# Shaping a minibinder for the molybdopterin synthase sulfur carrier subunit

A phenylalanine just before the target's closing serine and glycines is the landmark of this binding site. The target is the molybdopterin synthase sulfur carrier subunit from Alphaproteobacteria, and its designed partner is a helical minibinder of 68 residues.

Target sequence: MARVMFFGRLRDIAQCSERPVPFDGALSLDAFRRLVASGDDDLARALQAESTRVAVNATIAPRSVDLVIHPGDEVAFMPPFSGG

Starting binder: SSDELYRLQLQLRAEASKRLPDGTEDERVEYGRRRLEEEVPDLSPEDREEFLADFRVLVRSALRAEAQ

Folding the sequences together gives this model.
């Protein structure tokens, strides 16, 4: 399973700061977002927003790269800070 | 910018692990707090609190990985 971290306001939407996400094999980042949201439309919109950055295993993913998520990965969803 | 703050968070997670290999969660977060004040002294209180809350999640994850 992967471990997901929710930064900033995403903690309120997800009602947790982190959780395990069980799945087999590998998923594209887009498929992973849908799995993490699991029918929660507010969370799905927030995870898909262009302004929400993603880090995989402590490396910020470039917006133009389609990443694959594997079991054992750590994935952080990072919305913009309010001060900016 | 938000990108600069994200990069600093990830940088400080790695630095805290290196400088405080035996540090507790709270000790590593305090390290990040001091470094944030040095690097971005004009950050709003709201963004500072948000940065450190997010940083704590990163520290917790690092400690879990290191315990493996």
């Amino acid at each position: 399973m992967a471990r997901v971290m929710f930064f900033g306001r995403l903690r309120d939407i997800a009602q947790c700061s982190e959780r395990p996400v069980p799945f087999d094999g590998a998923l594209s980042l887009d498929a992973f977002r849908r799995l993490v949201a699991s029918g929660d439309d507010d969370l799905a919109r927030a995870l898909q927003a262009e302004s929400t950055r993603v880090a995989v295993n402590a490396t910020i993913a470039p917006r133009s790269v389609d990443l694959v998520i594997h079991p054992g990965d750590e994935v952080a969803f990072m919305p913009p800070f309010s001060g900016g | 910018s938000s990108d600069e703050l994200y990069r600093l968070q990830l940088q400080l997670r790695a630095e805290a692990s290196k400088r405080l290999p035996d540090g507790t969660e709270d000790e590593r977060v305090e390290y990040g707090r001091r470094r944030l004040e040095e690097e971005v002294p004009d950050l709003s209180p709201e963004d500072r609190e948000e940065f450190l809350a997010d940083f704590r999640v990163l520290v917790r994850s690092a400690l879990r990985a290191e315990a493996q």

At the start, binder helices 1 and 3 gather around that landmark, target Phe81, and extend across the neighbouring strands. All structures and binding effects here are computed estimates, which experiments would have to confirm. Every mutation is made in the binder, and each mutant is compared with the parent sequence, meaning the best design so far.

## 1. Arginine 13 to glutamate

Arg13, in helix 1, forms a salt bridge with target Glu74. The glutamate mutant is predicted to bind less avidly than the parent sequence and is dropped. Glu13 finds no lasting partner, probably because the mutation replaces a complementary charge with one that the target's carboxylate repels.

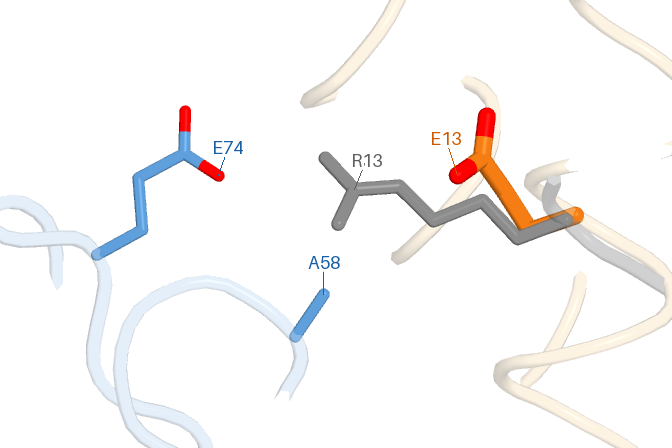
Arginine 13 to glutamate, with the old side chain gray, the new one orange, and target Ala58 and Glu74 blue. These views use one predicted model apiece and draw its polar contacts as dashes; the text counts only contacts that most of the models share.

## 2. Glutamate 46 to proline

Glu46, in helix 3, only grazes target Ser82. The modelled interface after this mutation is plausibly as stable as before, and the parent sequence stays. Pro46 makes no persistent contact. Proline often disrupts helices, but it may be tolerated here because it sits early in the helix and replaces a marginal contact.

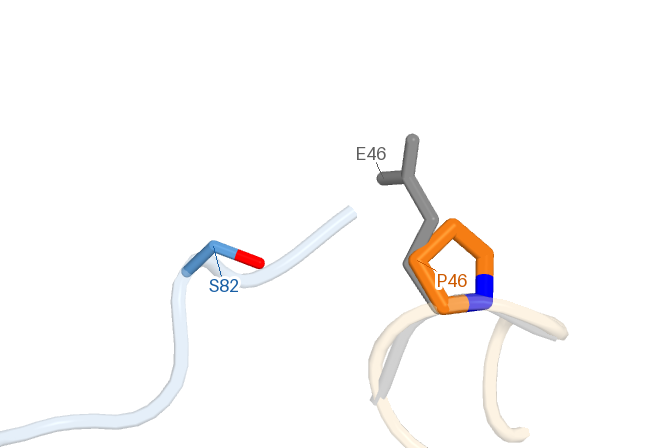
Glutamate 46 to proline, beside target Ser82.

## 3. Aspartate 54 to lysine

Asp54, in helix 3, rests against target Phe7, hydrogen-bonds to the backbone of target Gly8 and forms a salt bridge with target Arg11. Following the change to lysine, the binder is predicted to bind far more weakly, so aspartate stays. The mutant cannot be placed reliably on the target. A likely cause is that lysine brings positive charge toward Arg11 and cannot accept a backbone hydrogen bond.

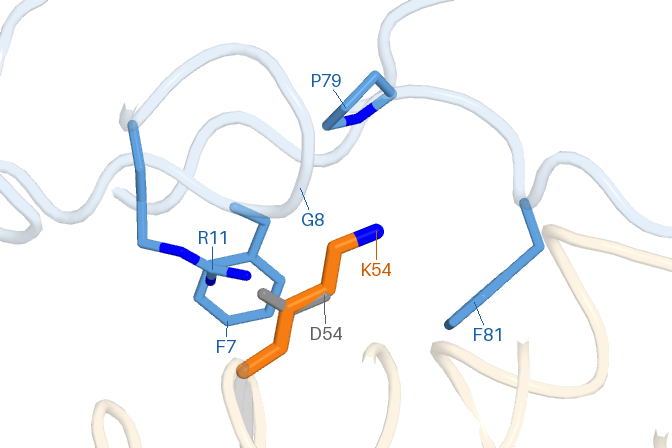
Aspartate 54 to lysine, laid onto the parent's pose, with target Phe7, Gly8 and Arg11.

## 4. Serine 2 to leucine

Ser2, at the start of helix 1, touches target Pro80 and hydrogen-bonds to the backbone of target Phe81. When leucine is introduced, predicted binding declines, and the mutant is set aside. Leu2 lies against both residues but loses the hydrogen bond, while binder Asp47 lets go of target Phe81 and Ser82. The added nonpolar contact apparently does not repay these losses.

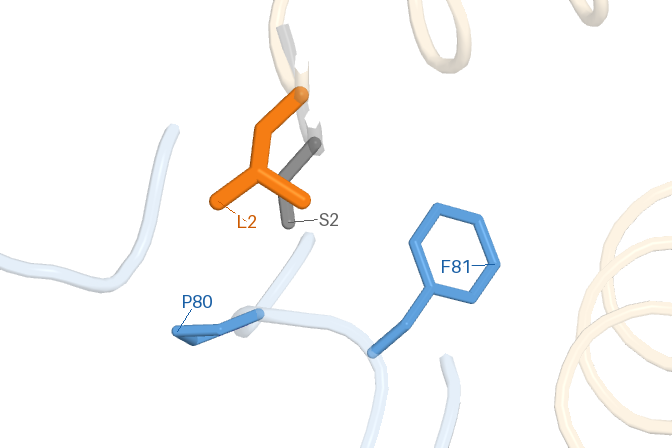
Serine 2 to leucine, with target Pro80 and Phe81.

## 5. Arginine 7 to leucine, glutamine 9 to asparagine, aspartate 54 to arginine

In helix 1, Arg7 brushes target Ile60, and Gln9 brushes target Phe7 and Phe81. Asp54 engages target Phe7, Gly8 and Arg11. The triple mutant is expected to bind far less avidly than the parent sequence and is discarded. No dependable bound arrangement emerges. The mutations cannot be separated, although the lysine result makes positive charge at position 54 a reasonable suspect.

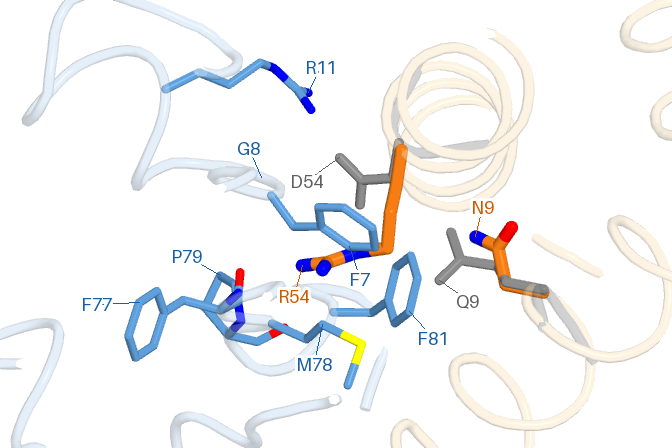
Aspartate 54 to arginine and glutamine 9 to asparagine, laid onto the parent's pose, with target Phe7, Gly8, Arg11 and Phe81.

## 6. Glutamine 9 to phenylalanine

Gln9 lies just within reach of target Phe7 and Phe81. With phenylalanine here, the computed interface is plausibly less stable, and the parent sequence stands. Phe9 and binder Val57 both gain contact with target Phe7, but binder Asp47 loses contact with target Phe81, and binder Arg64 with target Arg3. The bulky ring may disturb the fit of the surrounding interface.

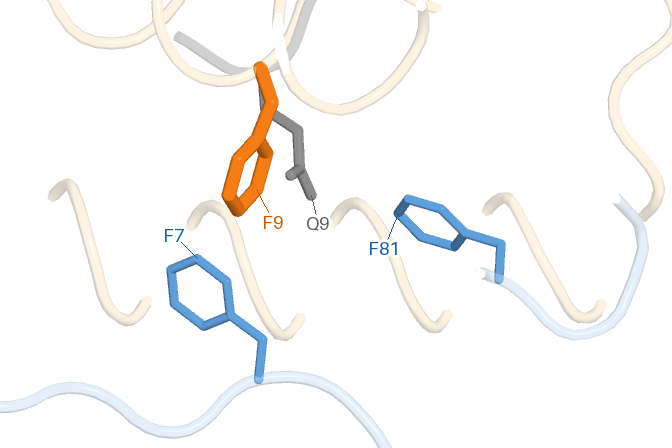
Glutamine 9 to phenylalanine, near target Phe7 and Phe81.

## 7. Glutamate 50 to glutamine

Glu50, in helix 3, sits against target Gly8 and Phe81. Following the change to glutamine, the binder is predicted to bind more strongly, and this mutant becomes the parent sequence. Gln50 keeps the same partners, and binder Val57 gains contact with target Phe7. The contacts explain little, but a neutral amide may cost less to shield from water than a carboxylate.

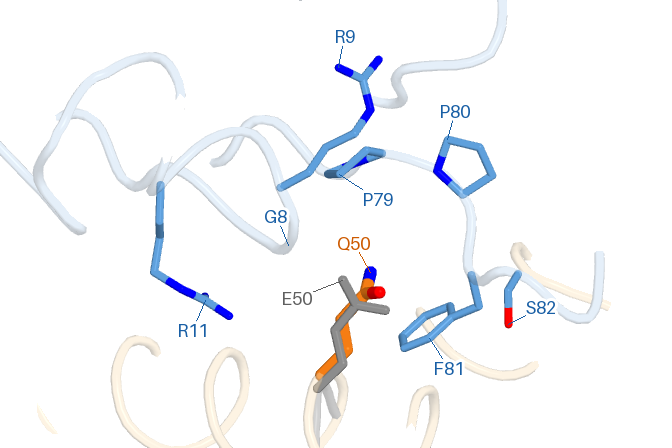
Glutamate 50 to glutamine, with target Gly8, Arg11, Phe81 and Ser82.

## 8. Aspartate 54 to leucine

Asp54 combines packing against target Phe7 with polar bonds to target Gly8 and Arg11. When the similarly sized leucine is introduced, predicted binding declines sharply, and the mutation is rejected. Leu54 touches target Phe7 and Met78 but makes neither polar bond. Among other rearrangements, binder Arg13 loses its salt bridge to target Glu74. Hydrophobic packing seems a poor substitute for polar anchoring here.

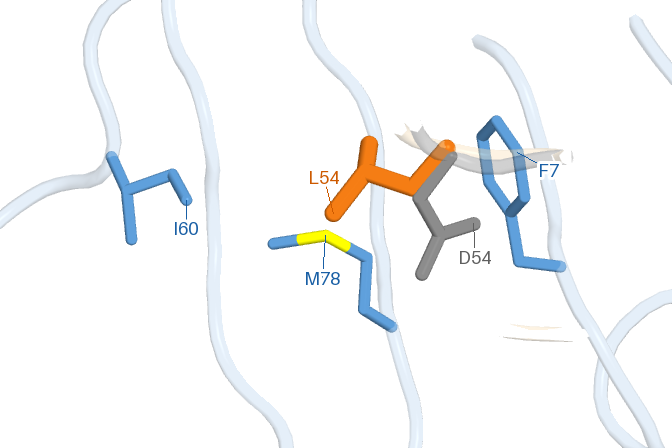
Aspartate 54 to leucine, with the old binder laid onto the new pose, near target Phe7, Ile60 and Met78.

## 9. Glutamine 9 to glycine

Gln9 makes only glancing contact with target Phe7 and Phe81. The glycine mutant is predicted to bind more avidly than the parent sequence and is carried forward, together with Gln50. Gly9 has no stable contact of its own. Elsewhere, binder Val57 reaches target Ser17, and binder Ser61 hydrogen-bonds to target Arg3, while binder Arg64 leaves that like charge. Since phenylalanine at position 9 does harm, removing bulk may let the helices settle better, despite glycine's usual cost to helix stability.

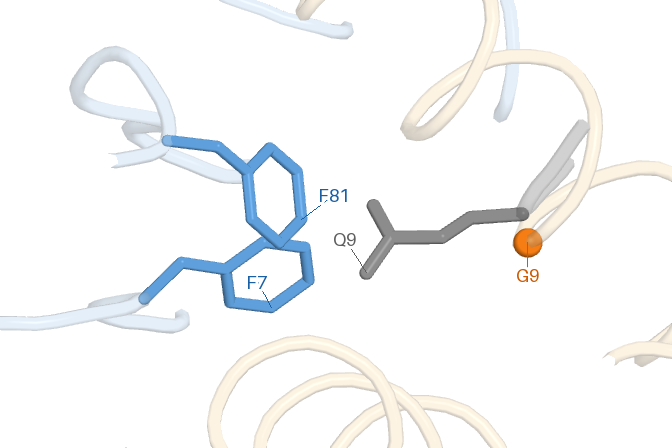
Glutamine 9 to glycine, near target Phe7 and Phe81.

## 10. Aspartate 22 to alanine, glutamine 50 to glutamate, aspartate 54 to asparagine

Asp22 lies in a loop without a regular target partner. Gln50 touches target Gly8 and Phe81, and Asp54 holds target Phe7, Gly8 and Arg11. The modelled interface after all three mutations is plausibly as stable as before, so none is kept.

Ala22 stays out of contact, and Glu50 packs as glutamine does. Asn54 preserves the packing and backbone bond, and reaches target Arg11 through a hydrogen bond in place of the salt bridge. This suggests that asparagine can stand in for aspartate, although the mutations could be offsetting one another.

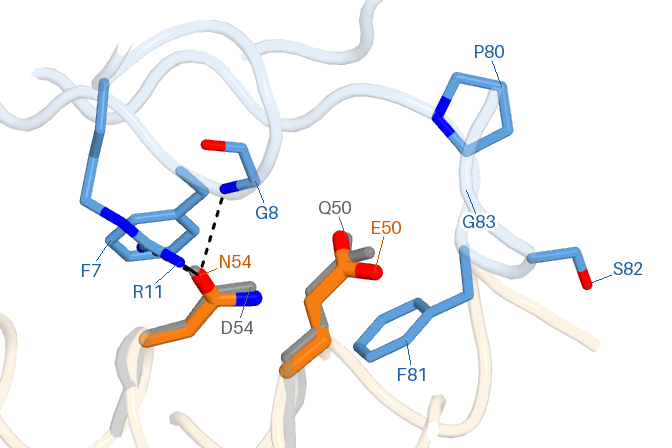
Glutamine 50 to glutamate and aspartate 54 to asparagine, with target Phe7, Gly8, Arg11 and Phe81.

## 11. Valine 57 to arginine

Val57, in helix 3, nestles against target Met5, Phe7 and Ser17. Following the change to arginine, the binder is predicted to bind much more weakly, and valine stays. Arg57 loses Met5 and approaches target Arg11, whose salt bridge with binder Asp54 disappears. Binder Leu58 also loses Met5. Charge repulsion and disturbed packing probably both contribute.

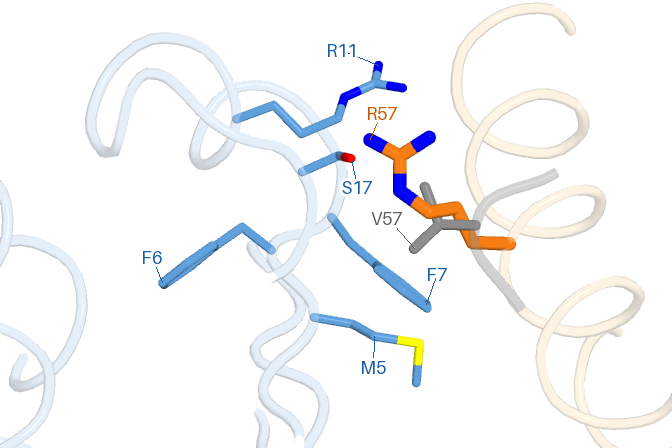
Valine 57 to arginine, with target Met5, Phe7, Arg11 and Ser17.

## 12. Alanine 65 to lysine

Ala65, near the end of helix 3, scarcely reaches target Arg3. When lysine is introduced, predicted binding holds steady, and the parent sequence is retained. Lys65 has no settled target contact and presumably keeps its charge in solvent. A few contacts change elsewhere, with no clear net effect.

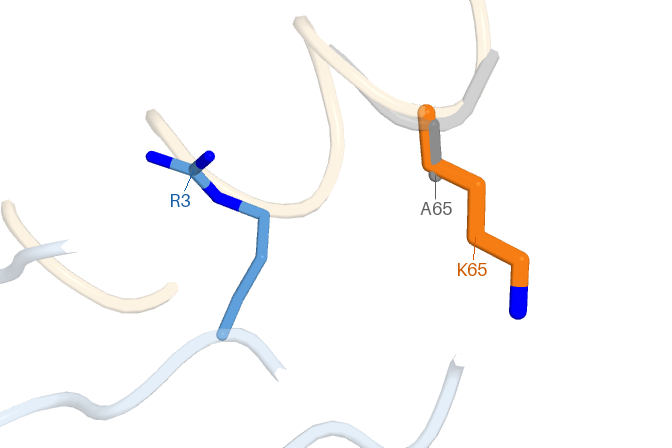
Alanine 65 to lysine, beside target Arg3.

## 13. Serine 2 to phenylalanine

Ser2 lies against target Pro80 and bonds to the backbone of target Phe81. The phenylalanine mutant is expected to bind less avidly than the parent sequence and is dropped. Phe2 spreads over target Arg53, Pro80 and Phe81 but, like leucine, gives up the hydrogen bond. Both results suggest that a small polar group serves better here than added hydrophobic surface.

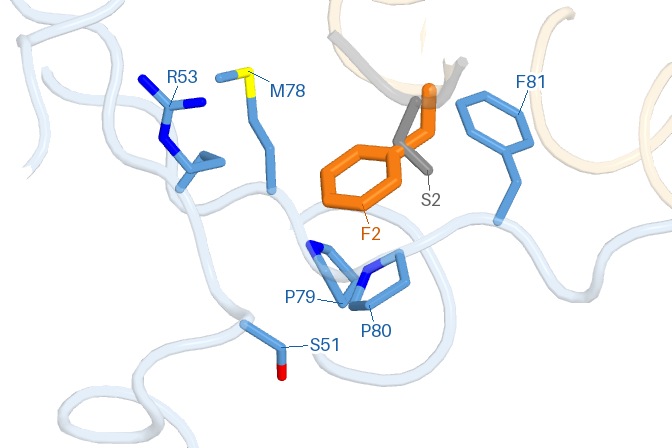
Serine 2 to phenylalanine, with target Arg53, Pro80 and Phe81.

## 14. Aspartate 54 to valine

Asp54 ties helix 3 to target Gly8 and Arg11 while touching target Phe7. With valine in its place, the computed interface is plausibly far less stable, and the mutant is discarded. Val54 meets target Phe7 and Met78, the binder shifts, and binder Arg13 parts from target Glu74. As with leucine, losing the polar bonds appears to unsettle distant contacts too.

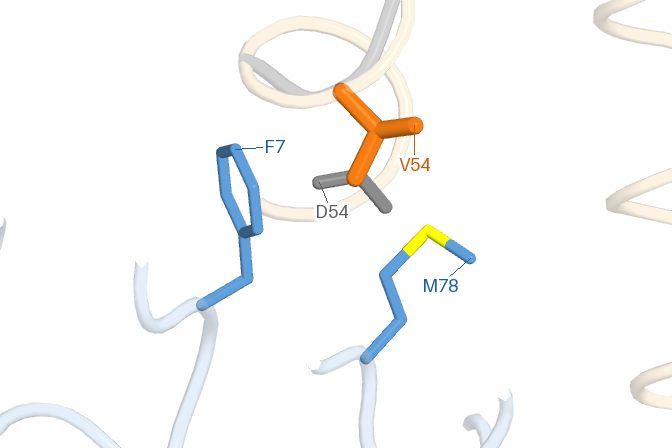
Aspartate 54 to valine, with the old binder laid onto the new pose, near target Phe7 and Met78.

## 15. Arginine 64 to methionine

Arg64, late in helix 3, forms a salt bridge with target Glu18. Following the change to methionine, the binder is predicted to bind about as strongly as before, and the parent sequence stays. Met64 only skims Glu18, but binder Arg60 takes up a salt bridge to it, which may compensate.

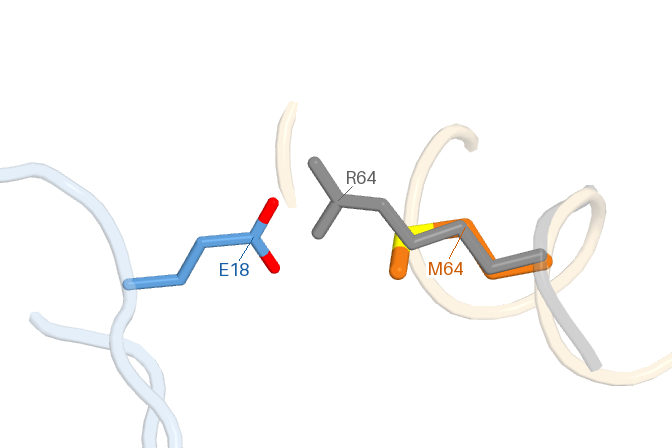
Arginine 64 to methionine, beside target Glu18.

## 16. Aspartate 54 to serine

Asp54 reaches along target Phe7 to target Gly8 and Arg11. When serine is introduced, predicted binding declines, and aspartate is retained. Ser54 still touches Phe7 but makes neither polar bond, probably because it is too short. The penalty is milder than with leucine or valine, perhaps because the rest of the interface stays intact.

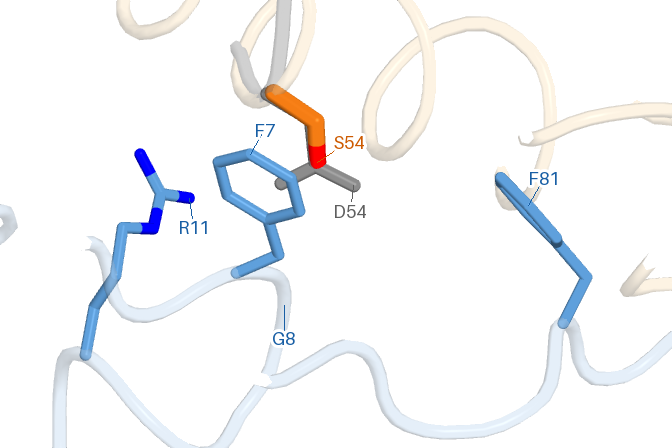
Aspartate 54 to serine, with target Phe7, Gly8, Arg11 and Phe81.

## 17. Glutamate 4 to aspartate, arginine 7 to phenylalanine, leucine 10 to phenylalanine

In helix 1, Glu4 has no lasting target contact, Arg7 grazes target Ile60, and Leu10 rests on target Ala58 and Ile60. The triple mutant is predicted to bind more avidly than the parent sequence and replaces it.

Asp4 remains uninvolved, and binder Phe7 also merely grazes Ile60. Phe10 covers target Ala55, Ala58 and Met78. Its broad ring may suit this nonpolar patch, but no mutant isolates it, so the gain belongs to the three mutations together.

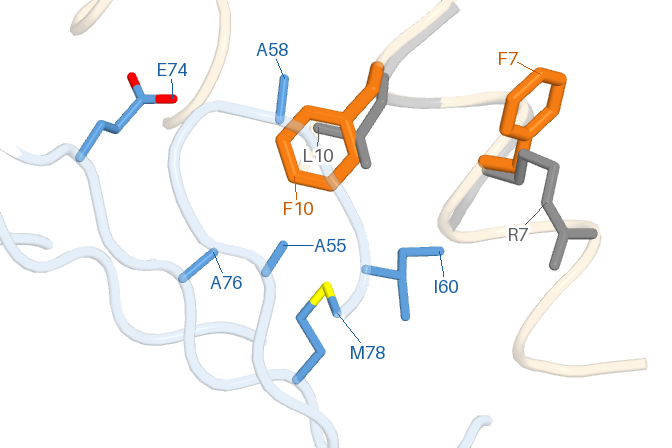
Leucine 10 to phenylalanine and arginine 7 to phenylalanine, with target Ala55, Ala58, Ile60 and Met78.

## What the target wants from a binder

Mutant 17 is the best design overall, with a confidently modelled interface and far better predicted binding than the start. Its changed residues are Asp4, Phe7, Gly9, Phe10 and Gln50.

Final binder: SSDDLYFLGFQLRAEASKRLPDGTEDERVEYGRRRLEEEVPDLSPEDREQFLADFRVLVRSALRAEAQ

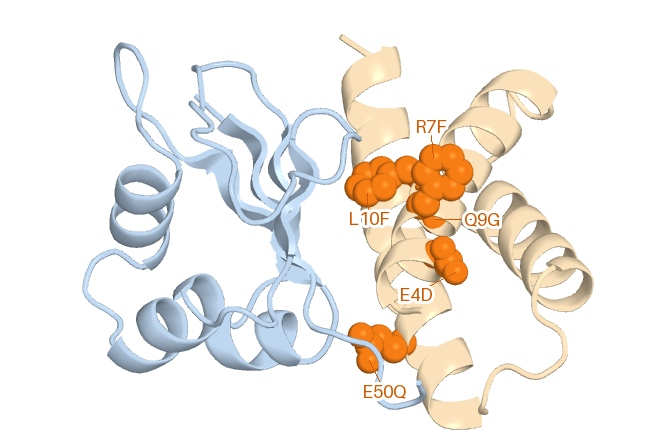
The final complex, with the target pale blue, the binder pale orange and side chains that differ from the start as orange spheres.

The predictions favor a polar anchor at binder position 54 that reaches target Gly8 and Arg11: aspartate, or possibly asparagine. They also favor serine at position 2, glycine at 9, glutamine at 50, and arginine at 13 opposite target Glu74. Phenylalanine at 10 is favored in company with the mutations at 4 and 7, while positions 46, 64 and 65 tolerate the substitutions tried.

Binder Leu5, Tyr6 and Phe51 surround target Phe81, binder Leu58 covers target Met5 and Phe7, and binder Asp3, Asp47 and Ser61 add polar links, though no mutant tests these positions. The predictions argue against bulky hydrophobic residues at 2 and 9, glutamate at 13, and serine at 54. They argue most strongly against nonpolar residues at 54 and positive charge at 54 or 57, beside target Arg11.